This post follows a 72-residue minibinder, built from four helices, against a DUF4136 domain-containing protein from an unclassified Candidatus Latescibacteria. The sequence shown may be one domain of the full protein.

Target: MKRLYLHNFKLVASLLLLAAGCSYYSFSGALPAHLKTVAVPLFGNDEQRTLIYGVEESLTDAVIEGFVKDGNLKVVDRTRADSMVSGRIVEIREEPFTYTADEQAKQWKVRIFVEAAYEDVKKKETRWEEKLLEGWGVYEVVTGDPDERQKGVDAAIAMLVEEIVDRTVAGW

Starting design: MSEEDAERLRELKREFQRSGGKEEYAREIIELALRMAEDLPPGERRRFLKRSKKNPKKYAMQFYDKYVERNE

How does the starting design sit on its target? The model can't say with confidence, so no residue in it can yet be tied to a partner. Every structure and binding outcome here is computed, not measured, and may be wrong. Each variant is compared with the working design, the best one so far, which at first is the starting design.

## Variant 1: Arg51 and Asp65

Q: Is binding to the target preserved, improved, or reduced following two edits, arginine 51 to lysine on helix 3 and aspartate 65 to asparagine on helix 4?

A: Reduced, by prediction, so the starting design remains the working design. The first edit keeps a positive charge; the second removes a negative one. Neither the old nor the new complex has a dependable placement, so contacts can't explain the drop or split it between the edits.

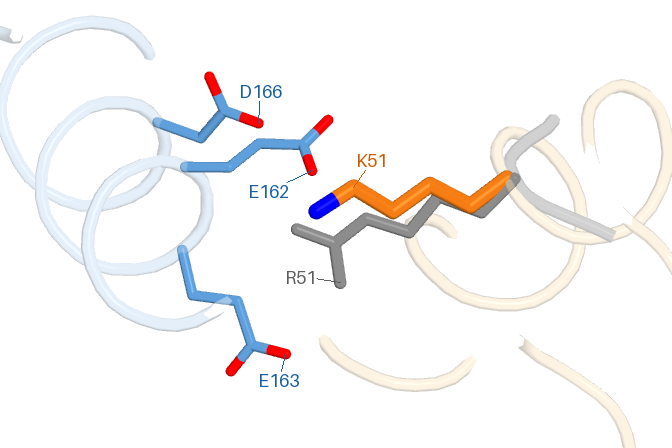
Arginine 51 to lysine, with the old side chain in gray, the new one in orange and the target's Glu162, Glu163 and Asp166 in blue. These views use one predicted model apiece and draw its polar contacts as dashes; some don't hold up in repeat predictions, and the text doesn't count them.

## Variant 2: Gln17, Arg46 and Tyr67

Q: Should the combination of glutamine 17 to leucine, arginine 46 to isoleucine and tyrosine 67 to phenylalanine be avoided?

A: Yes, predicted binding drops, and the working design is unchanged. The edits touch helices 1, 3 and 4, and all three make the binder less polar: an amide, a charge and a hydroxyl are lost. That may cost polar contacts, but with no trustworthy pose on either side, this remains a guess.

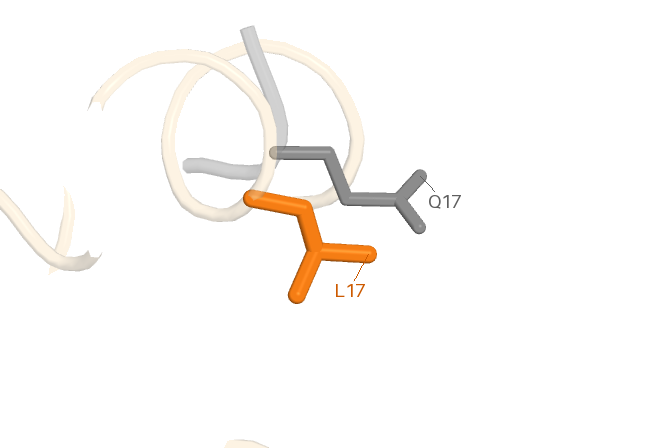
Glutamine 17 to leucine, with no target residue close enough to be drawn.

## Variant 3: Arg51, Tyr59 and Asp65

Q: I'm deciding whether to order the variant with arginine 51 to alanine, tyrosine 59 to phenylalanine and aspartate 65 to arginine. Does it bind the target better or worse than the working design?

A: Worse; binding is expected to drop, and none of the edits is kept. Alanine removes the charge at 51 on helix 3, while arginine reverses the one at 65 on helix 4. Phenylalanine keeps the ring at 59 but loses its hydroxyl. The placement is again uncertain, so the contacts offer no explanation.

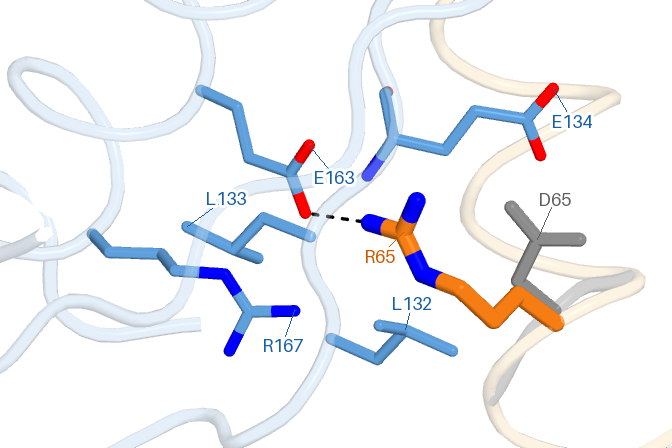
Aspartate 65 to arginine, with the target's Leu132, Leu133, Glu134, Glu163 and Arg167.

## Variant 4: Arg27 and Lys54

Q: True or false: the variant with arginine 27 to glutamate and lysine 54 to arginine would outperform the working design in binding the target.

A: True, it is predicted to outperform it, and both edits carry forward. The model now settles on a confident pose. In it, the binder's Arg54, on helix 3, forms a salt bridge with the target's Glu162. Glu27, on helix 2, has no lasting contact with the target. Lysine could also pair with an acid, so charge alone doesn't explain the gain; arginine's larger, flatter charged group may hold Glu162 better.

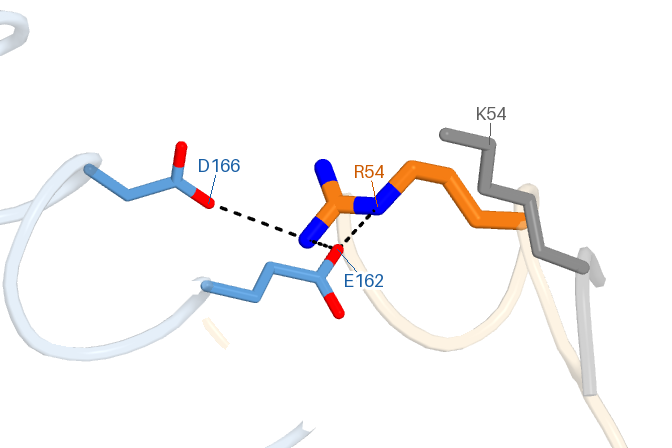
Lysine 54 to arginine, with the target's Glu162 and Asp166.

## Variant 5: Gln62 and Asp65

Q: Is binding to the target preserved, improved, or reduced following glutamine 62 to tyrosine and aspartate 65 to alanine?

A: Reduced, according to the model, so both helix 4 residues stay as they were. In the working design, the Gln62 side chain hydrogen-bonds to the backbone of the target's Glu134 and rests against Met159. Asp65 forms a salt bridge with Lys109, despite having the like-charged Glu134 nearby. The variant has no reliable pose. Alanine can't form that salt bridge, which may be part of the cost, though the tyrosine could also contribute.

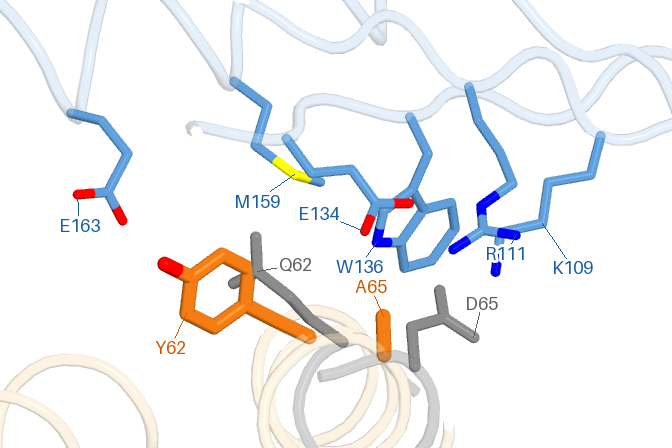
Glutamine 62 to tyrosine and aspartate 65 to alanine, with the target's Lys109, Arg111, Glu134, Trp136, Met159 and Glu163.

## Variant 6: Arg47, Arg51 and Asp65

Q: Should arginine 47 to methionine, arginine 51 to glutamate and aspartate 65 to glutamate be avoided as a set?

A: Yes, predicted binding drops sharply, and the set is dropped. Before the edits, Arg47 lies against the target's Trp172 with the like-charged Arg167 close by, Arg51 forms a salt bridge with Glu163, and Asp65 pairs with Lys109. The variant loses its confident pose. A likely contributor is glutamate 51, which would set a negative charge against Glu163, but the three edits aren't separated.

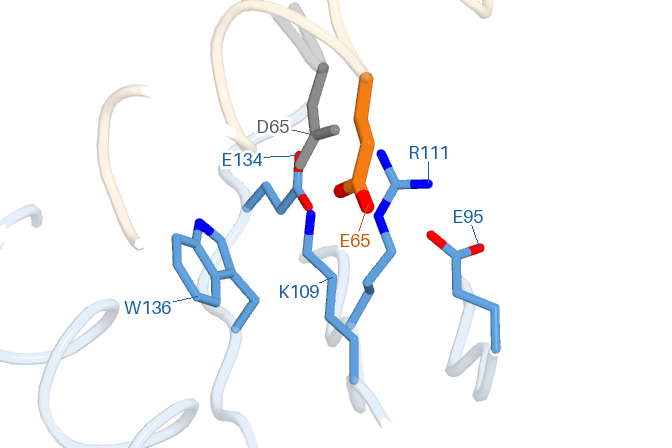
Aspartate 65 to glutamate, with the target's Glu95, Lys109, Arg111, Glu134 and Trp136.

## Variant 7: Phe16 and Arg54

Q: I'm deciding whether to order the variant with phenylalanine 16 to methionine and arginine 54 to tyrosine. Does it bind the target better or worse than the working design?

A: Worse; the model expects a large drop, and the working design stands. Phe16, on helix 1, nestles against the target's Phe97 and Thr98, while Arg54 holds its salt bridge with Glu162. No confident placement survives the edits. Tyrosine has no positive charge to offer Glu162, which may explain some of the loss; the share due to methionine is unknown.

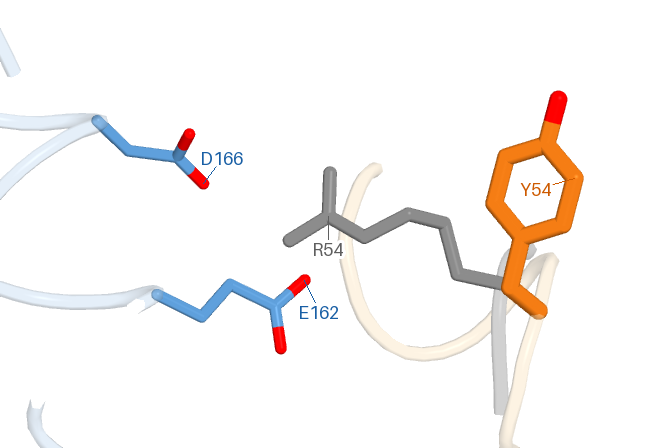
Arginine 54 to tyrosine, with the target's Glu162 and Asp166.

## Variant 8: Gln17 and Arg51

Q: True or false: the variant with glutamine 17 to lysine and arginine 51 to methionine would outperform the working design in binding the target.

A: False, it is predicted to underperform by a wide margin, and neither edit is kept. The Gln17 side chain hydrogen-bonds to the backbone of the target's Phe97, while its own backbone pairs with that of Tyr99, whose side it also lies against. Arg51 bridges to Glu163. The variant's pose is unreliable. Methionine is uncharged, so losing the salt bridge probably hurts, but lysine 17 may matter too.

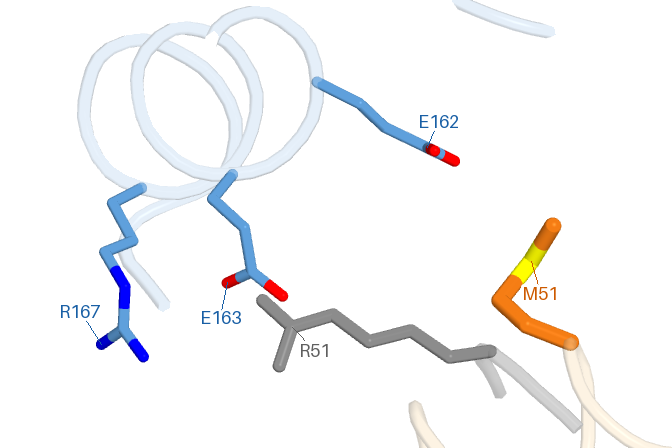
Arginine 51 to methionine, with the target's Glu162, Glu163 and Arg167.

## Variant 9: Gly20 and Arg46

Q: Is binding to the target preserved, improved, or reduced following glycine 20 to threonine and arginine 46 to tryptophan?

A: Reduced, and heavily, in the prediction; both residues revert. Gly20 sits in the loop after helix 1, where its backbone hydrogen-bonds to the backbone of the target's Tyr99 and also to Lys106. Arg46, on helix 3, lies against Trp172. With the edits, the pose is no longer dependable. Threonine adds a side chain where glycine has none, and this may crowd the close backbone contact. Tryptophan's part can't be separated.

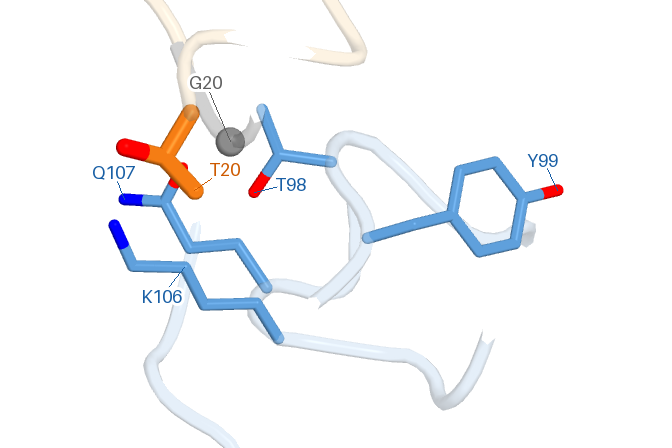
Glycine 20 to threonine, with the target's Thr98, Tyr99, Lys106 and Gln107.

## Variant 10: Gln17 and Arg54

Q: Should glutamine 17 to phenylalanine, together with arginine 54 to alanine, be avoided?

A: Yes, binding is predicted to fall steeply, and the working design holds its place. Gln17 contacts the target's Phe97 and Tyr99, partly through a side-chain hydrogen bond, and Arg54 pairs with Glu162. The variant has no confident pose to compare. Both replacements lack the polar groups behind those side-chain bonds, a plausible reason for the loss, though not one that ranks the two edits.

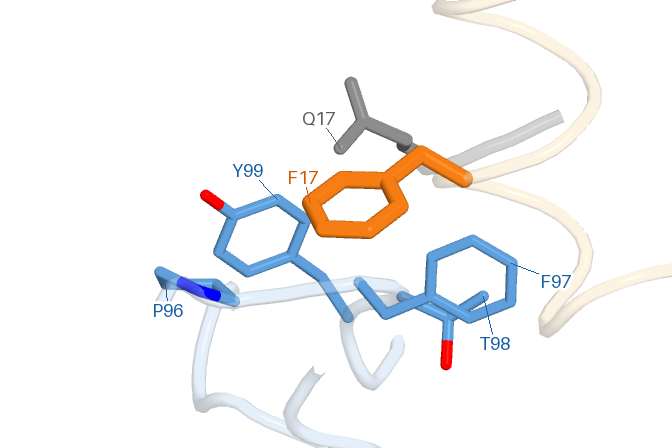
Glutamine 17 to phenylalanine, with the target's Pro96, Phe97, Thr98 and Tyr99.

## Variant 11: Arg47 and Arg51

Q: I'm deciding whether to order the variant with arginine 47 to glutamine and arginine 51 to threonine. Does it bind the target better or worse than the working design?

A: Worse; predicted binding drops, so neither edit carries forward. Both residues are on helix 3. Glutamine 47 would remove a positive charge from beside the target's Arg167, which sounds helpful, but threonine 51 can't keep the salt bridge with Glu163. That loss may outweigh any relief. The new pose is too uncertain to check.

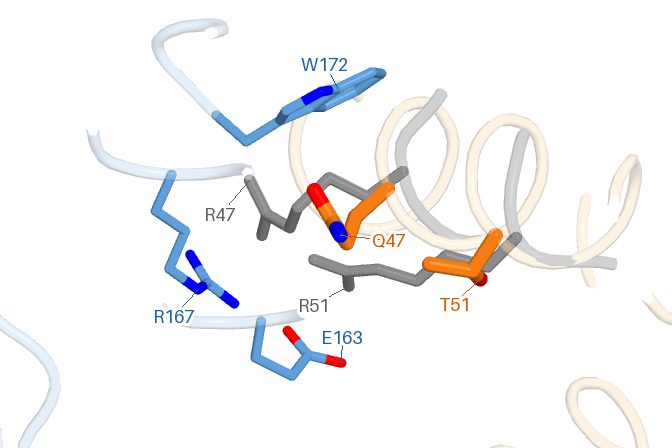
Arginine 47 to glutamine and arginine 51 to threonine, with the target's Glu163, Arg167 and Trp172.

## Variant 12: Ser19 and Arg51

Q: True or false: the variant with serine 19 to proline and arginine 51 to glutamine would outperform the working design in binding the target.

A: False, it is expected to underperform badly, and the working design is kept. Ser19, near the end of helix 1, only grazes the target's Tyr99, whereas Arg51 has its salt bridge with Glu163. The variant's placement is unreliable. Glutamine is polar but uncharged, so it can't replace that bridge; whether proline adds to the damage is unclear.

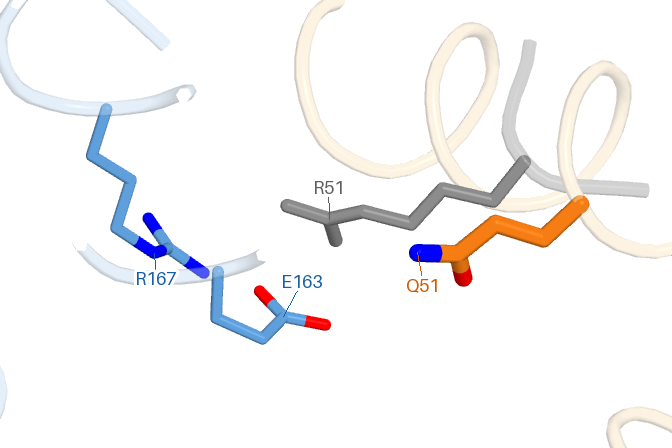
Arginine 51 to glutamine, with the target's Glu163 and Arg167.

## Variant 13: Arg47 and Gln62

Q: Is binding to the target preserved, improved, or reduced following arginine 47 to glutamine and glutamine 62 to histidine?

A: Improved, by a large predicted margin, and both edits join the working design. Gln47 still lies against the target's Trp172, now without a positive charge near Arg167. At 62, the hydrogen bond to Glu134's backbone and the contact with Met159 give way to packing against Glu134 and Trp136. Histidine's aromatic ring may suit Trp136, but the gain belongs to the pair.

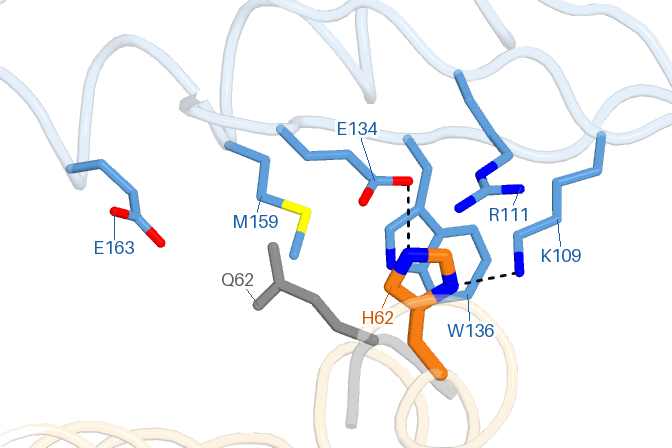
Glutamine 62 to histidine, with the target's Lys109, Arg111, Glu134, Trp136, Met159 and Glu163.

## Variant 14: Lys57 and Glu69

Q: Should lysine 57 to arginine and glutamate 69 to tyrosine, both on helix 4, be avoided?

A: Yes, predicted binding drops steeply, and both residues stay. Position 57 has no stable contact with the target before or after. Glu69 forms a salt bridge with the target's Arg111, although Glu95 is an unfavorable neighbor. Tyr69 leaves both behind and finds no steady partner. Arg51 gains a hydrogen bond to Glu162's backbone, yet losing the salt bridge probably costs more.

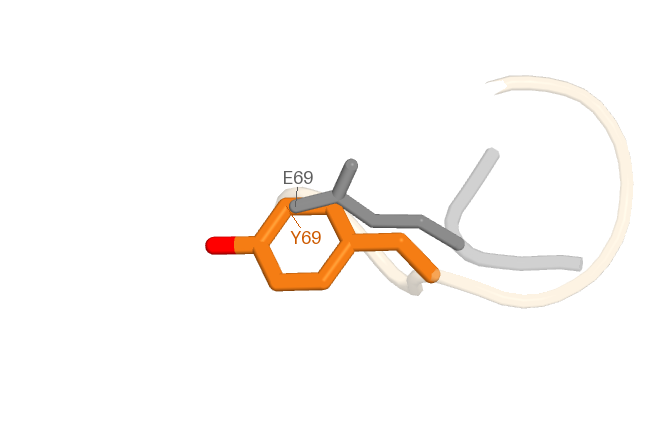
Glutamate 69 to tyrosine, with no target residue close enough to be drawn.

## Variant 15: Arg54, Lys58 and Glu69

Q: I'm deciding whether to order the variant with arginine 54 to serine, lysine 58 to glutamate and glutamate 69 to aspartate. Does it bind the target better or worse than the working design?

A: Worse; a large drop is predicted, and all three edits are discarded. Arg54 pairs with the target's Glu162, Lys58 lies along Trp136 and Met159, and Glu69 pairs with Arg111. The edited complex has no confident pose. Serine can't supply the charge that Glu162 meets, a probable part of the loss, but the other two edits may share in it.

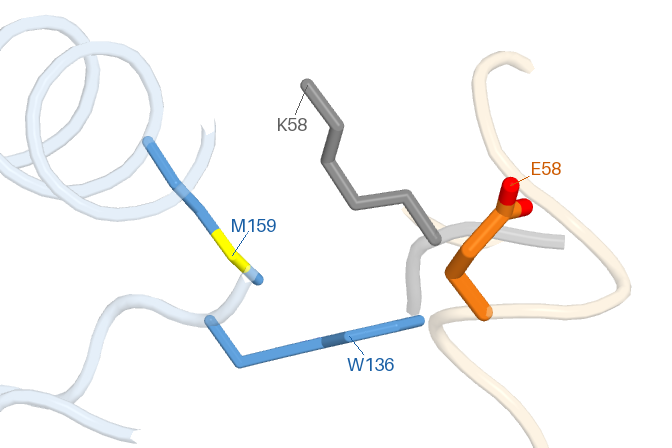
Lysine 58 to glutamate, with the target's Trp136 and Met159.

## Variant 16: Ala37, Ser52 and Asn55

Q: True or false: the variant with alanine 37 to serine, serine 52 to tyrosine and asparagine 55 to aspartate would outperform the working design in binding the target.

A: True, it is predicted to outperform it by a wide margin, and all three edits are kept. None of these positions, on helix 2, helix 3 and the loop after it, steadily touches the target before or after. The new contacts lie elsewhere: Lys50 forms a salt bridge with the target's Asp166, and Arg70 packs against Leu132 and hydrogen-bonds to its backbone. Any help from the edits is presumably indirect, and the contacts don't show how it arises.

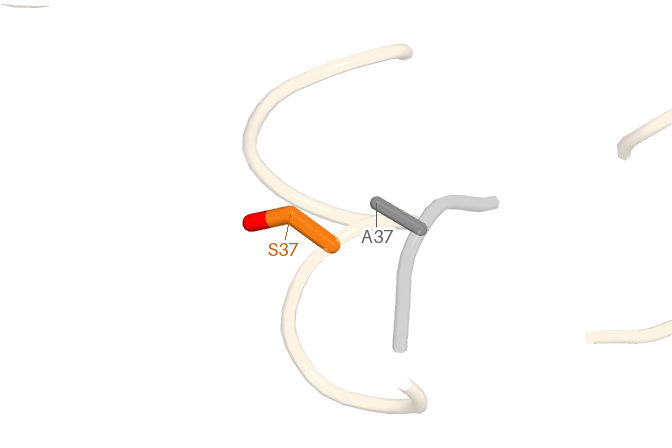
Alanine 37 to serine, with no target residue close enough to be drawn.

## The final design

This last variant is the best of the series, predicted to bind far better than the starting design, and with a confident interface.

Final design: MSEEDAERLRELKREFQRSGGKEEYAEEIIELALRMSEDLPPGERRQFLKRYKRDPKKYAMHFYDKYVERNE

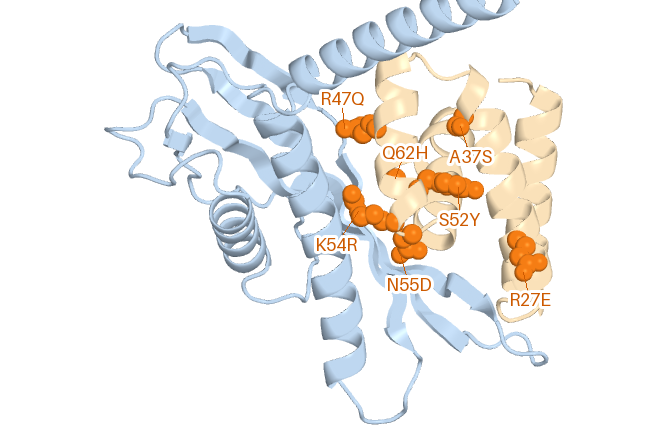
The whole final complex, with the target in pale blue, the binder in pale orange and the side chains that differ from the start as orange spheres.

## What this target wants from a binder

The predictions favor a binder that matches charge at two patches and fits closely between them. On helix 3, positive side chains face the target's acidic helix: Lys50 and Arg51 meet Asp166, and Arg54 meets Glu162. Arginine looks best at 51 and 54, since every replacement tried at either lowered predicted binding, though always alongside other edits. An acid at 51 looks especially risky.

Helix 4 needs the opposite charge at 65 and 69, where Asp65 and Glu69 pair with the target's Lys109 and Arg111. No substitute tried at either position helped, including swaps between aspartate and glutamate, again in combinations. Between these patches, Lys58 and His62 cover Trp136 and Met159. Histidine at 62 came with a gain, tyrosine with a loss, so an aromatic ring alone isn't enough.

On helix 1, the predictions favor phenylalanine at 16, against Phe97 and Thr98, and glutamine at 17, where leucine, lysine and phenylalanine all came with losses. Glycine at 20 seems worth keeping for its backbone contacts. Position 47 accepts an uncharged glutamine beside Trp172 and Arg167.

Avoid removing or reversing the paired charges, and be wary of bulk where backbones meet. Edits away from the interface deserve attention too, since the last gain came from three of them, for reasons the contacts leave open.